# Designing a minibinder against charged multivesicular body protein 2a

This site on charged multivesicular body protein 2a, from Rhabditomorpha, posed a mixed chemical problem. Its helices presented leucine, methionine, isoleucine and phenylalanine side chains among asparagines and charged residues, so a binder had to cover nonpolar surface while leaving polar groups a partner or access to water.

Target sequence: MDFLFGRRKTPAELLRQNQRALNKAIRELDRERARMEAQEKKIIADIKNMAKKNQMDSVKVMAKDLVRTRRYVKKFIMMKANIQVCKRIF

Starting 68-residue minibinder: SDIDFKNIDFEKLSYDELMKVMKEVARKKGGKAGKILKSWIEILKDDKGKGPALMSASKKILKIIVLQ

Modelled complex:
């Protein structure tokens, strides 16, 4: 009878452990992506409001923030895609 | 080997340390793992990569690739 303490993990156990870690990373990225997408929608609404008030200096600042936010969302999408590839390899 | 990857505390890596380790592992691993790491490096390099979620995911992936 093998004691569970100190025994080495089988290849199958290591694979399952790796899959759980990768799935957790995906959930973390999806959560952050959702937060950034909500921020994106808020910035768009704020830009529309400032444009109506002809506050074009504010619009310019918010537009830069929008570009940065969209770039960050794209990074989460790309990272998630890479994790899905890792799941198929490992 | 130059770096003992198995003794690295991945959770404590700074951005610069993470990038250095990722580049070295990508150089040594080759194949699909190397290609994945090179792609990650390019994603993280642009505009910063210092956000908590991207850093956390990168550390998890690097650890898995190293310990395979």
């Amino acid at each position: 009878m093998d004691f569970l303490f100190g025994r080495r993990k089988t290849p199958a156990e290591l694979l399952r452990q790796n899959q759980r870690a990768l799935n957790k990373a995906i959930r973390e990225l999806d959560r952050e992506r959702a937060r950034m997408e909500a921020q994106e929608k808020k910035i768009i609404a704020d830009i529309k409001n400032m444009a109506k008030k002809n506050q074009m200096d504010s619009v310019k600042v918010m537009a830069k923030d929008l570009v940065r936010t969209r770039r960050y969302v794209k990074k989460f999408i790309m990272m998630k895609a890479n994790i899905q590839v890792c799941k198929r390899i490992f | 080997s130059d770096i003992d990857f198995k003794n690295i505390d991945f959770e404590k890596l700074s951005y610069d340390e993470l990038m250095k380790v990722m580049k070295e592992v990508a150089r040594k691993k080759g194949g699909k793992a190397g290609k994945i790491l090179k792609s990650w490096i390019e994603i993280l390099k642009d505009d910063k990569g210092k956000g908590p979620a991207l850093m956390s995911a990168s550390k998890k992936i690097l650890k898995i690739i190293v310990l395979q």

All structures were computed, and every statement about binding came from a prediction rather than a measurement.

The binder initially laid helix 2 along the target from R71 to I89, while helix 3 reached both that stretch and the target's N18 to E32. Each round mutated the best binder so far, called the reference.

## Round 1: I43V+D47E+K48R+I65L

The predicted affinity of this variant came out far behind the starting design, which stayed the reference. Binder I43 had rested on target K75, M78 and M79, D47 had paired with target R71, K48 had grazed target K75, and I65 had met target F90. Although each mutation was conservative, the variant could not be placed reliably, so no contacts explained the loss.

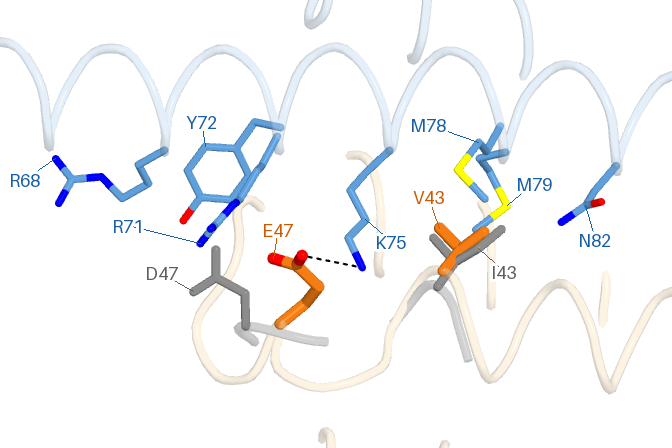
I43V+D47E near target R71, K75, M78 and M79, with old side chains gray, new ones orange and target residues blue. Dashes in these pictures mark polar contacts in a single prediction; the text counts only contacts that most of the models share.

## Round 2: S39N+S58A+I64V+Q68N

Once these mutations were introduced, the design became a much tighter binder in the model, and the new reference. Binder N68 kept the contact with target F90 and added a hydrogen bond to target N18, while the smaller V64 still covered target N18, L22 and F90. Binder N39 lost serine's hydrogen bond to target N82, and A58 made no lasting contact.

Elsewhere, binder W40 and D47 gained hydrogen bonds to target N82 and Y72 respectively, and binder D46 formed a salt bridge with target K75. Better polar pairing may have helped, but no single mutation could be credited.

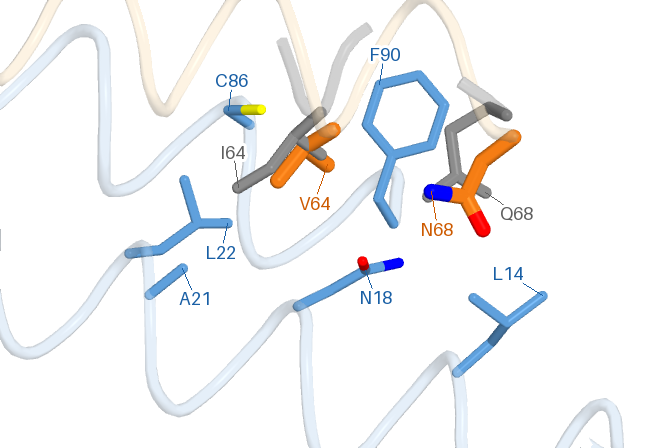
I64V+Q68N near target N18, L22 and F90.

## Round 3: W40L+I43W+L54V+V64H

This combination was likely a large setback and was dropped. Binder L40 kept only target M79 among tryptophan's partners, W43 exchanged target K75 for M78, and V54 lost target M79. Binder H64 put a polar ring against target L22, C86 and F90. That mismatch or the thinner packing at binder position 54 may have contributed.

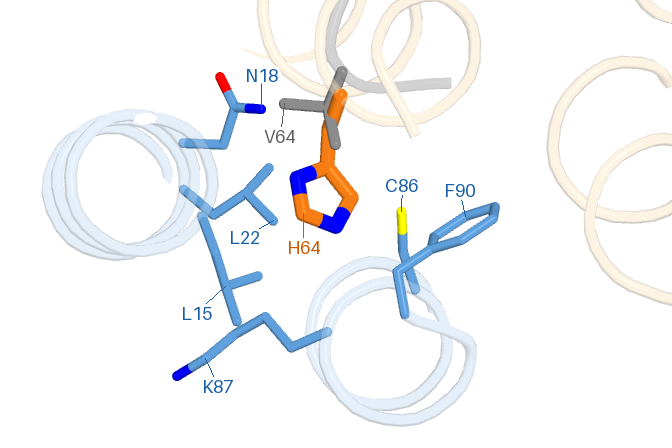
V64H near target N18, L22, C86 and F90.

## Round 4: I61M

Modeling suggested that, upon I61M, the binder lost affinity, so isoleucine stayed. Methionine still reached target L22 and C86 but no longer I83, and the hydrogen bonds from binder W40 and D47 disappeared. A flexible, unbranched chain may have fitted this nonpolar patch less well.

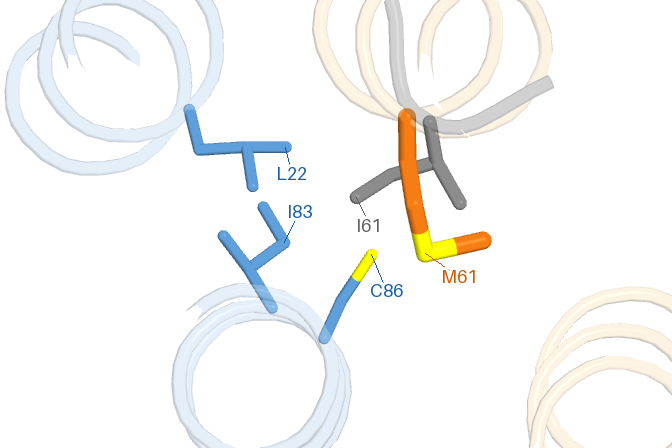
I61M near target L22, I83 and C86.

## Round 5: G51I

Set against the reference, the computed affinity of G51I came out about even, and glycine was kept. This binder loop position had made no persistent contact, whereas isoleucine lay against target Y72 and F76. The added aromatic contact brought no evident benefit.

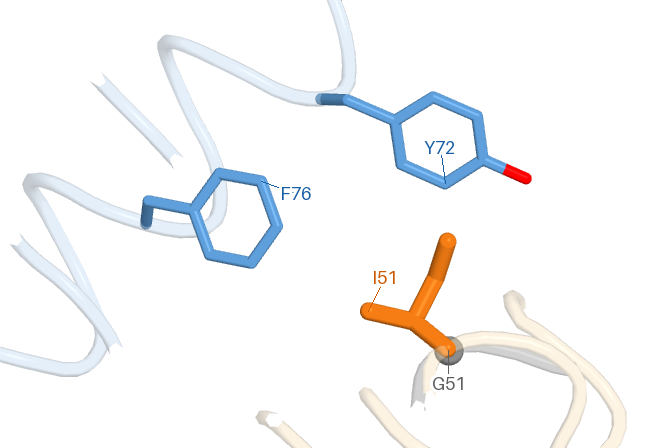
G51I near target Y72 and F76.

## Round 6: N39L+L54M+V64S+N68Q

With these mutations in place, predicted binding became much weaker, and the reference stood. Binder L39 settled against target N82, and M54 added target Y72. However, binder S64 only skimmed target N18, L22 and F90, and Q68 lacked the hydrogen bond to target N18. A looser hold near the binder's C-terminus was one plausible cause.

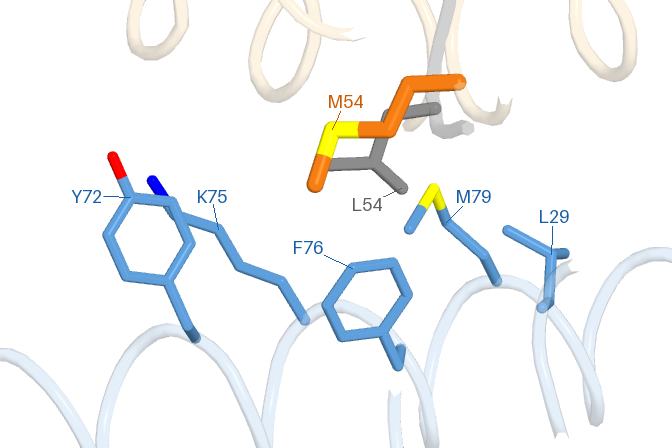
L54M near target Y72, F76 and M79.

## Round 7: A57M

A57M was predicted to be a major setback and was discarded. The binder's helix 3 alanine had touched target L29, and methionine reached target A25 and E28 as well. Meanwhile binder K60 left target K24 and A25, and binder W40 lost its hydrogen bond. The longer side chain probably crowded a closely fitting part of the interface.

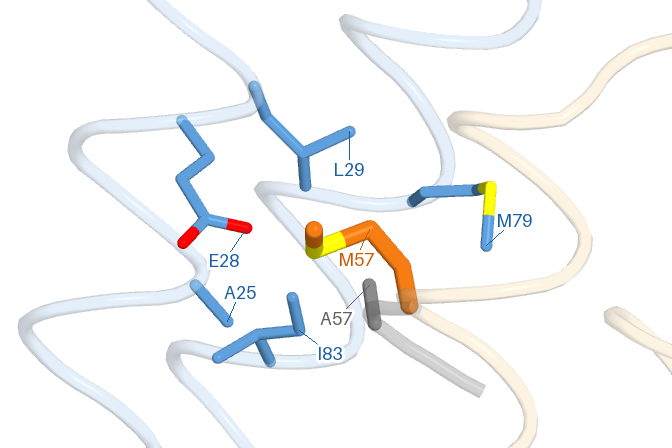
A57M near target A25, E28 and L29.

## Round 8: W40Y+A53Y+K60T+V64W

Modeling indicated a large loss of affinity upon these mutations, and none was kept. Binder Y40 hydrogen-bonded to the backbone of target M79, Y53 added target E28, and T60 touched target A21 and L22 in place of K24 and A25. Binder W64 spread onto target L15, Q19 and C86, while binder N68 lost its bond to target N18. The extra bulk may have disturbed neighboring side chains despite its wider reach.

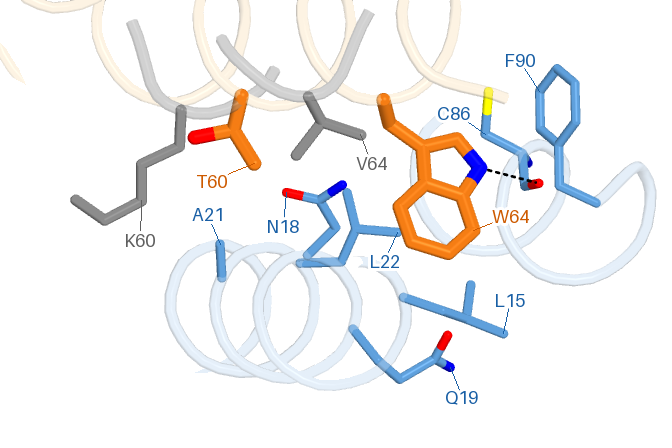
V64W+K60T near target N18, A21, L22, C86 and F90.

## Round 9: I36A+N39F+A53M+L54A

This variant's expected affinity fell behind the reference, which was retained. Binder F39 covered target M78, M79 and N82, and M53 traded target E32 for E28 and L29. The alanines gave up most of the packing of binder I36 on target V85 and C86, and of binder L54 on target F76 and M79. Those hydrophobic losses may have outweighed the additions.

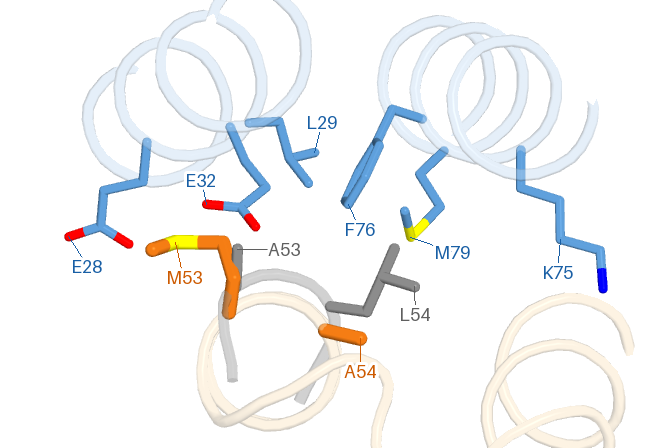
A53M+L54A near target E28, L29, F76 and M79.

## Round 10: I36H+I43L+A53E+A57Y

Once this set was introduced, the design became a far weaker predicted binder and was set aside. No dependable bound structure emerged, so explanations were speculative. Binder I36 and I43 had supplied nonpolar packing, and A53 had touched target E32, which could repel a glutamate. Tyrosine at binder position 57 may have crowded target L29.

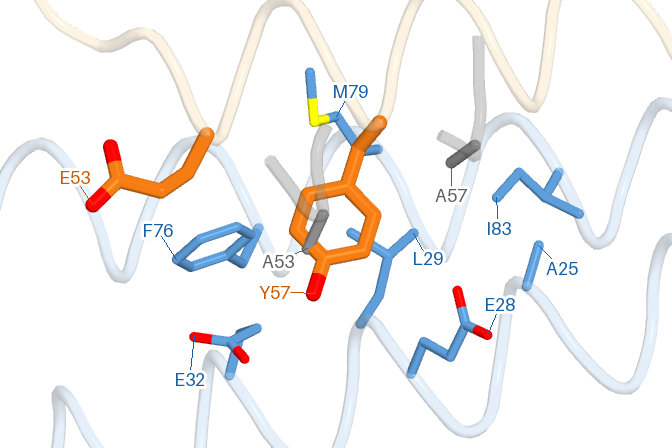
A57Y+A53E near target E28, L29 and E32.

## Round 11: W40V

W40V was likely an improvement, and it became the reference. Tryptophan on binder helix 2 had touched target M79 and I83 and hydrogen-bonded to target N82. Valine touched only M79, but neighboring binder N39 now packed against N82 and took over the hydrogen bond, and binder L54 gained target Y72. Removing the large ring may have let the helix seat better, even though binder I61 lost target L22 and C86.

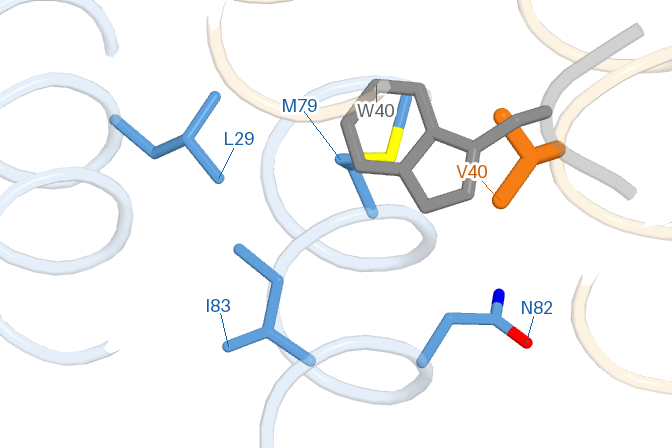
W40V near target M79, N82 and I83.

## Round 12: I43L+D46Q+L54T+K60Y

The model suggested that these mutations cost the binder affinity, and they were not adopted. Binder L43 kept isoleucine's partners, and Y60 gained a hydrogen bond to target K24. Neutral Q46 lost the salt bridge to target K75, and the smaller, polar T54 lost target Y72. Either loss could have contributed.

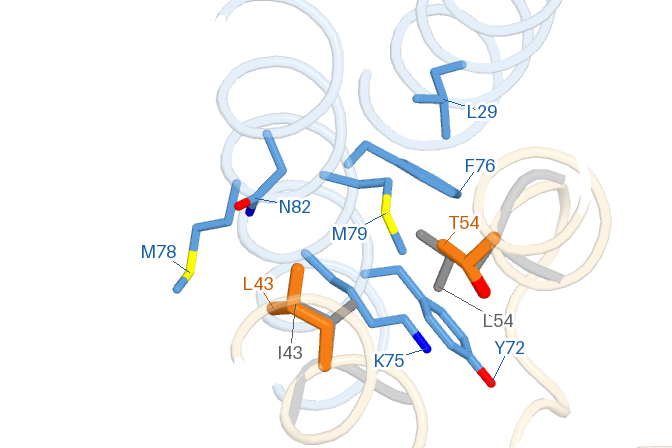
L54T+I43L near target Y72, K75, F76 and M79.

## Round 13: N39S

The modeled affinity of N39S came out roughly level with the reference, so asparagine remained. Serine preserved the hydrogen bond to target N82, and binder V40 picked up packing against that residue. Either small polar side chain appeared adequate here.

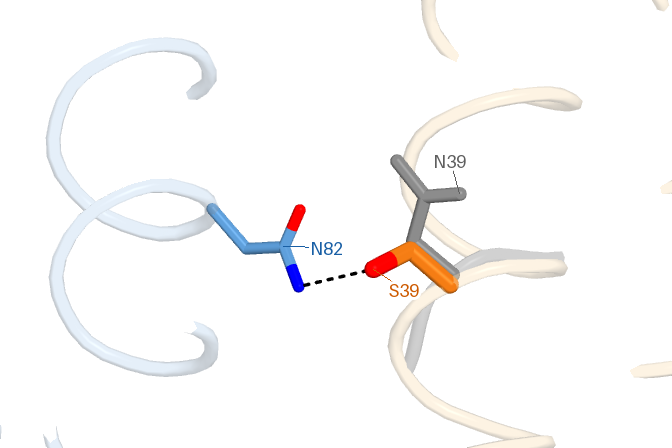
N39S beside target N82.

## Round 14: K60F

With K60F introduced, the binder became weaker in the prediction, and lysine stayed. Phenylalanine kept the contact with target A21 and added A25, so the contacts did not explain the decline. Removing a positive charge near target E28, this lysine's salt-bridge partner in the starting design, was one possible cause.

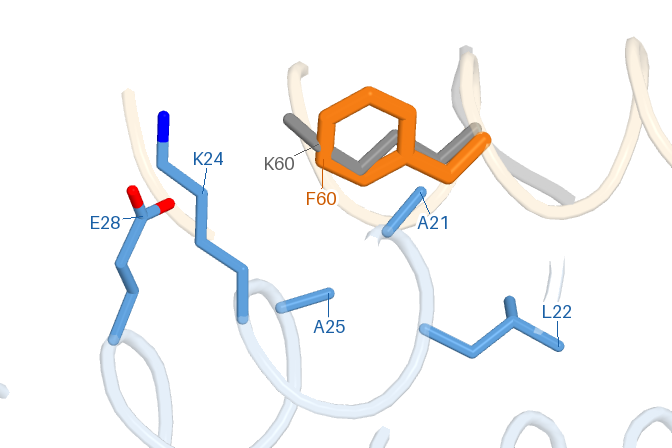
K60F near target A21, A25 and E28.

## Round 15: N39L+D47Y+G51I+I61Y

This set was likely a severe setback and was rejected. The model found no convincing way to dock it. In the reference, binder N39 had bonded to target N82, D47 to target Y72 and K75, and I61 had rested on target I83. Lost polar pairing or crowding by Y61 seemed likelier causes than G51I, which had been neutral alone in an earlier background.

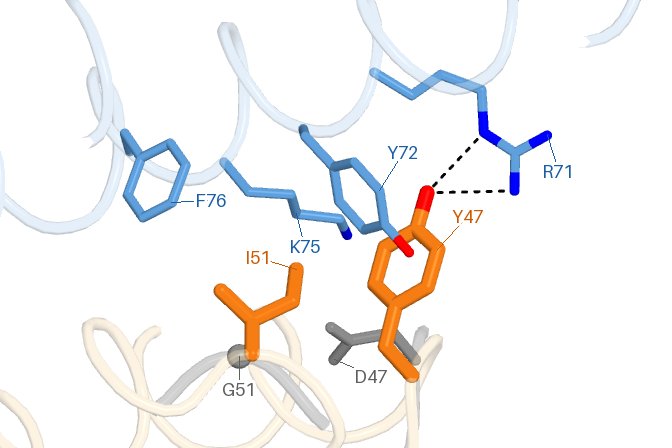
D47Y+G51I near target R71, Y72, K75 and F76.

## Round 16: N68S

Modeling suggested that the binder retained its affinity upon N68S, and the reference was unchanged. The binder's terminal serine still lay against target F90 but made no hydrogen bond to target N18. That bond therefore seemed dispensable, at least in this background.

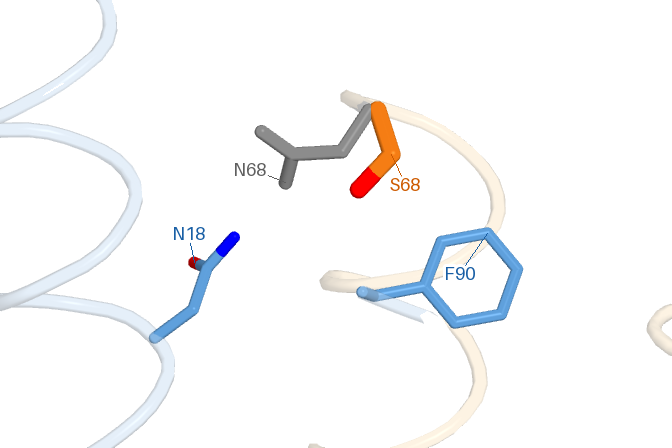
N68S near target N18 and F90.

## The resulting design: S39N+W40V+S58A+I64V+Q68N

The best design came from round 11 and included the round 2 mutations. It was predicted to bind far better than the start, with a confidently modeled interface.

Final sequence: SDIDFKNIDFEKLSYDELMKVMKEVARKKGGKAGKILKNVIEILKDDKGKGPALMSAAKKILKVIVLN

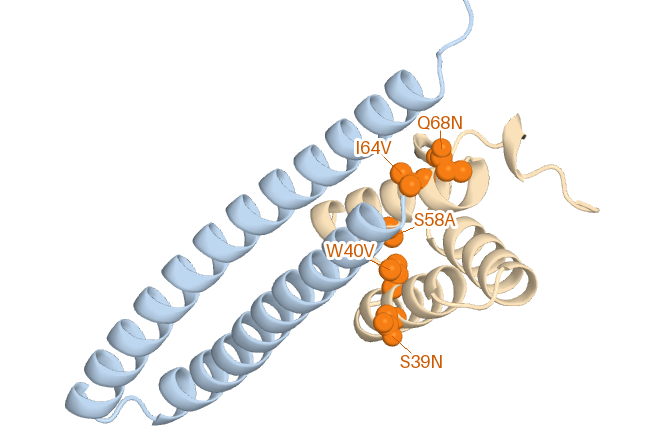
The final complex, with the target pale blue, the binder pale orange and side chains that differ from the start as orange spheres.

## What this target wanted from a binder

The predictions favored modestly sized aliphatic side chains across the nonpolar surface. On helix 2, binder I36 covered target V85 and C86, while V40 and I43 met target M79. On helix 3, binder L54 lay against target Y72, F76 and M79, I61 against target I83, and V64 and I65 against target F90. Single mutations supported valine over tryptophan at binder position 40, alanine over methionine at 57, and isoleucine over methionine at 61.

Around that core, the favored designs offered a small hydrogen-bonding residue at binder position 39 for target N82, aspartates at 46 and 47 for target K75 and Y72, and lysine rather than phenylalanine at binder position 60. Binder loop positions 51 and 68 tolerated the single mutations tried.

The predictions argued against bulk at binder position 57. Less certainly, because the mutations came in groups, they also disfavored shrinking positions 36 or 54, placing polar or large aromatic residues at 64, and removing the acidic pair. Side chains that merely touched more of the target did not reliably improve predicted binding.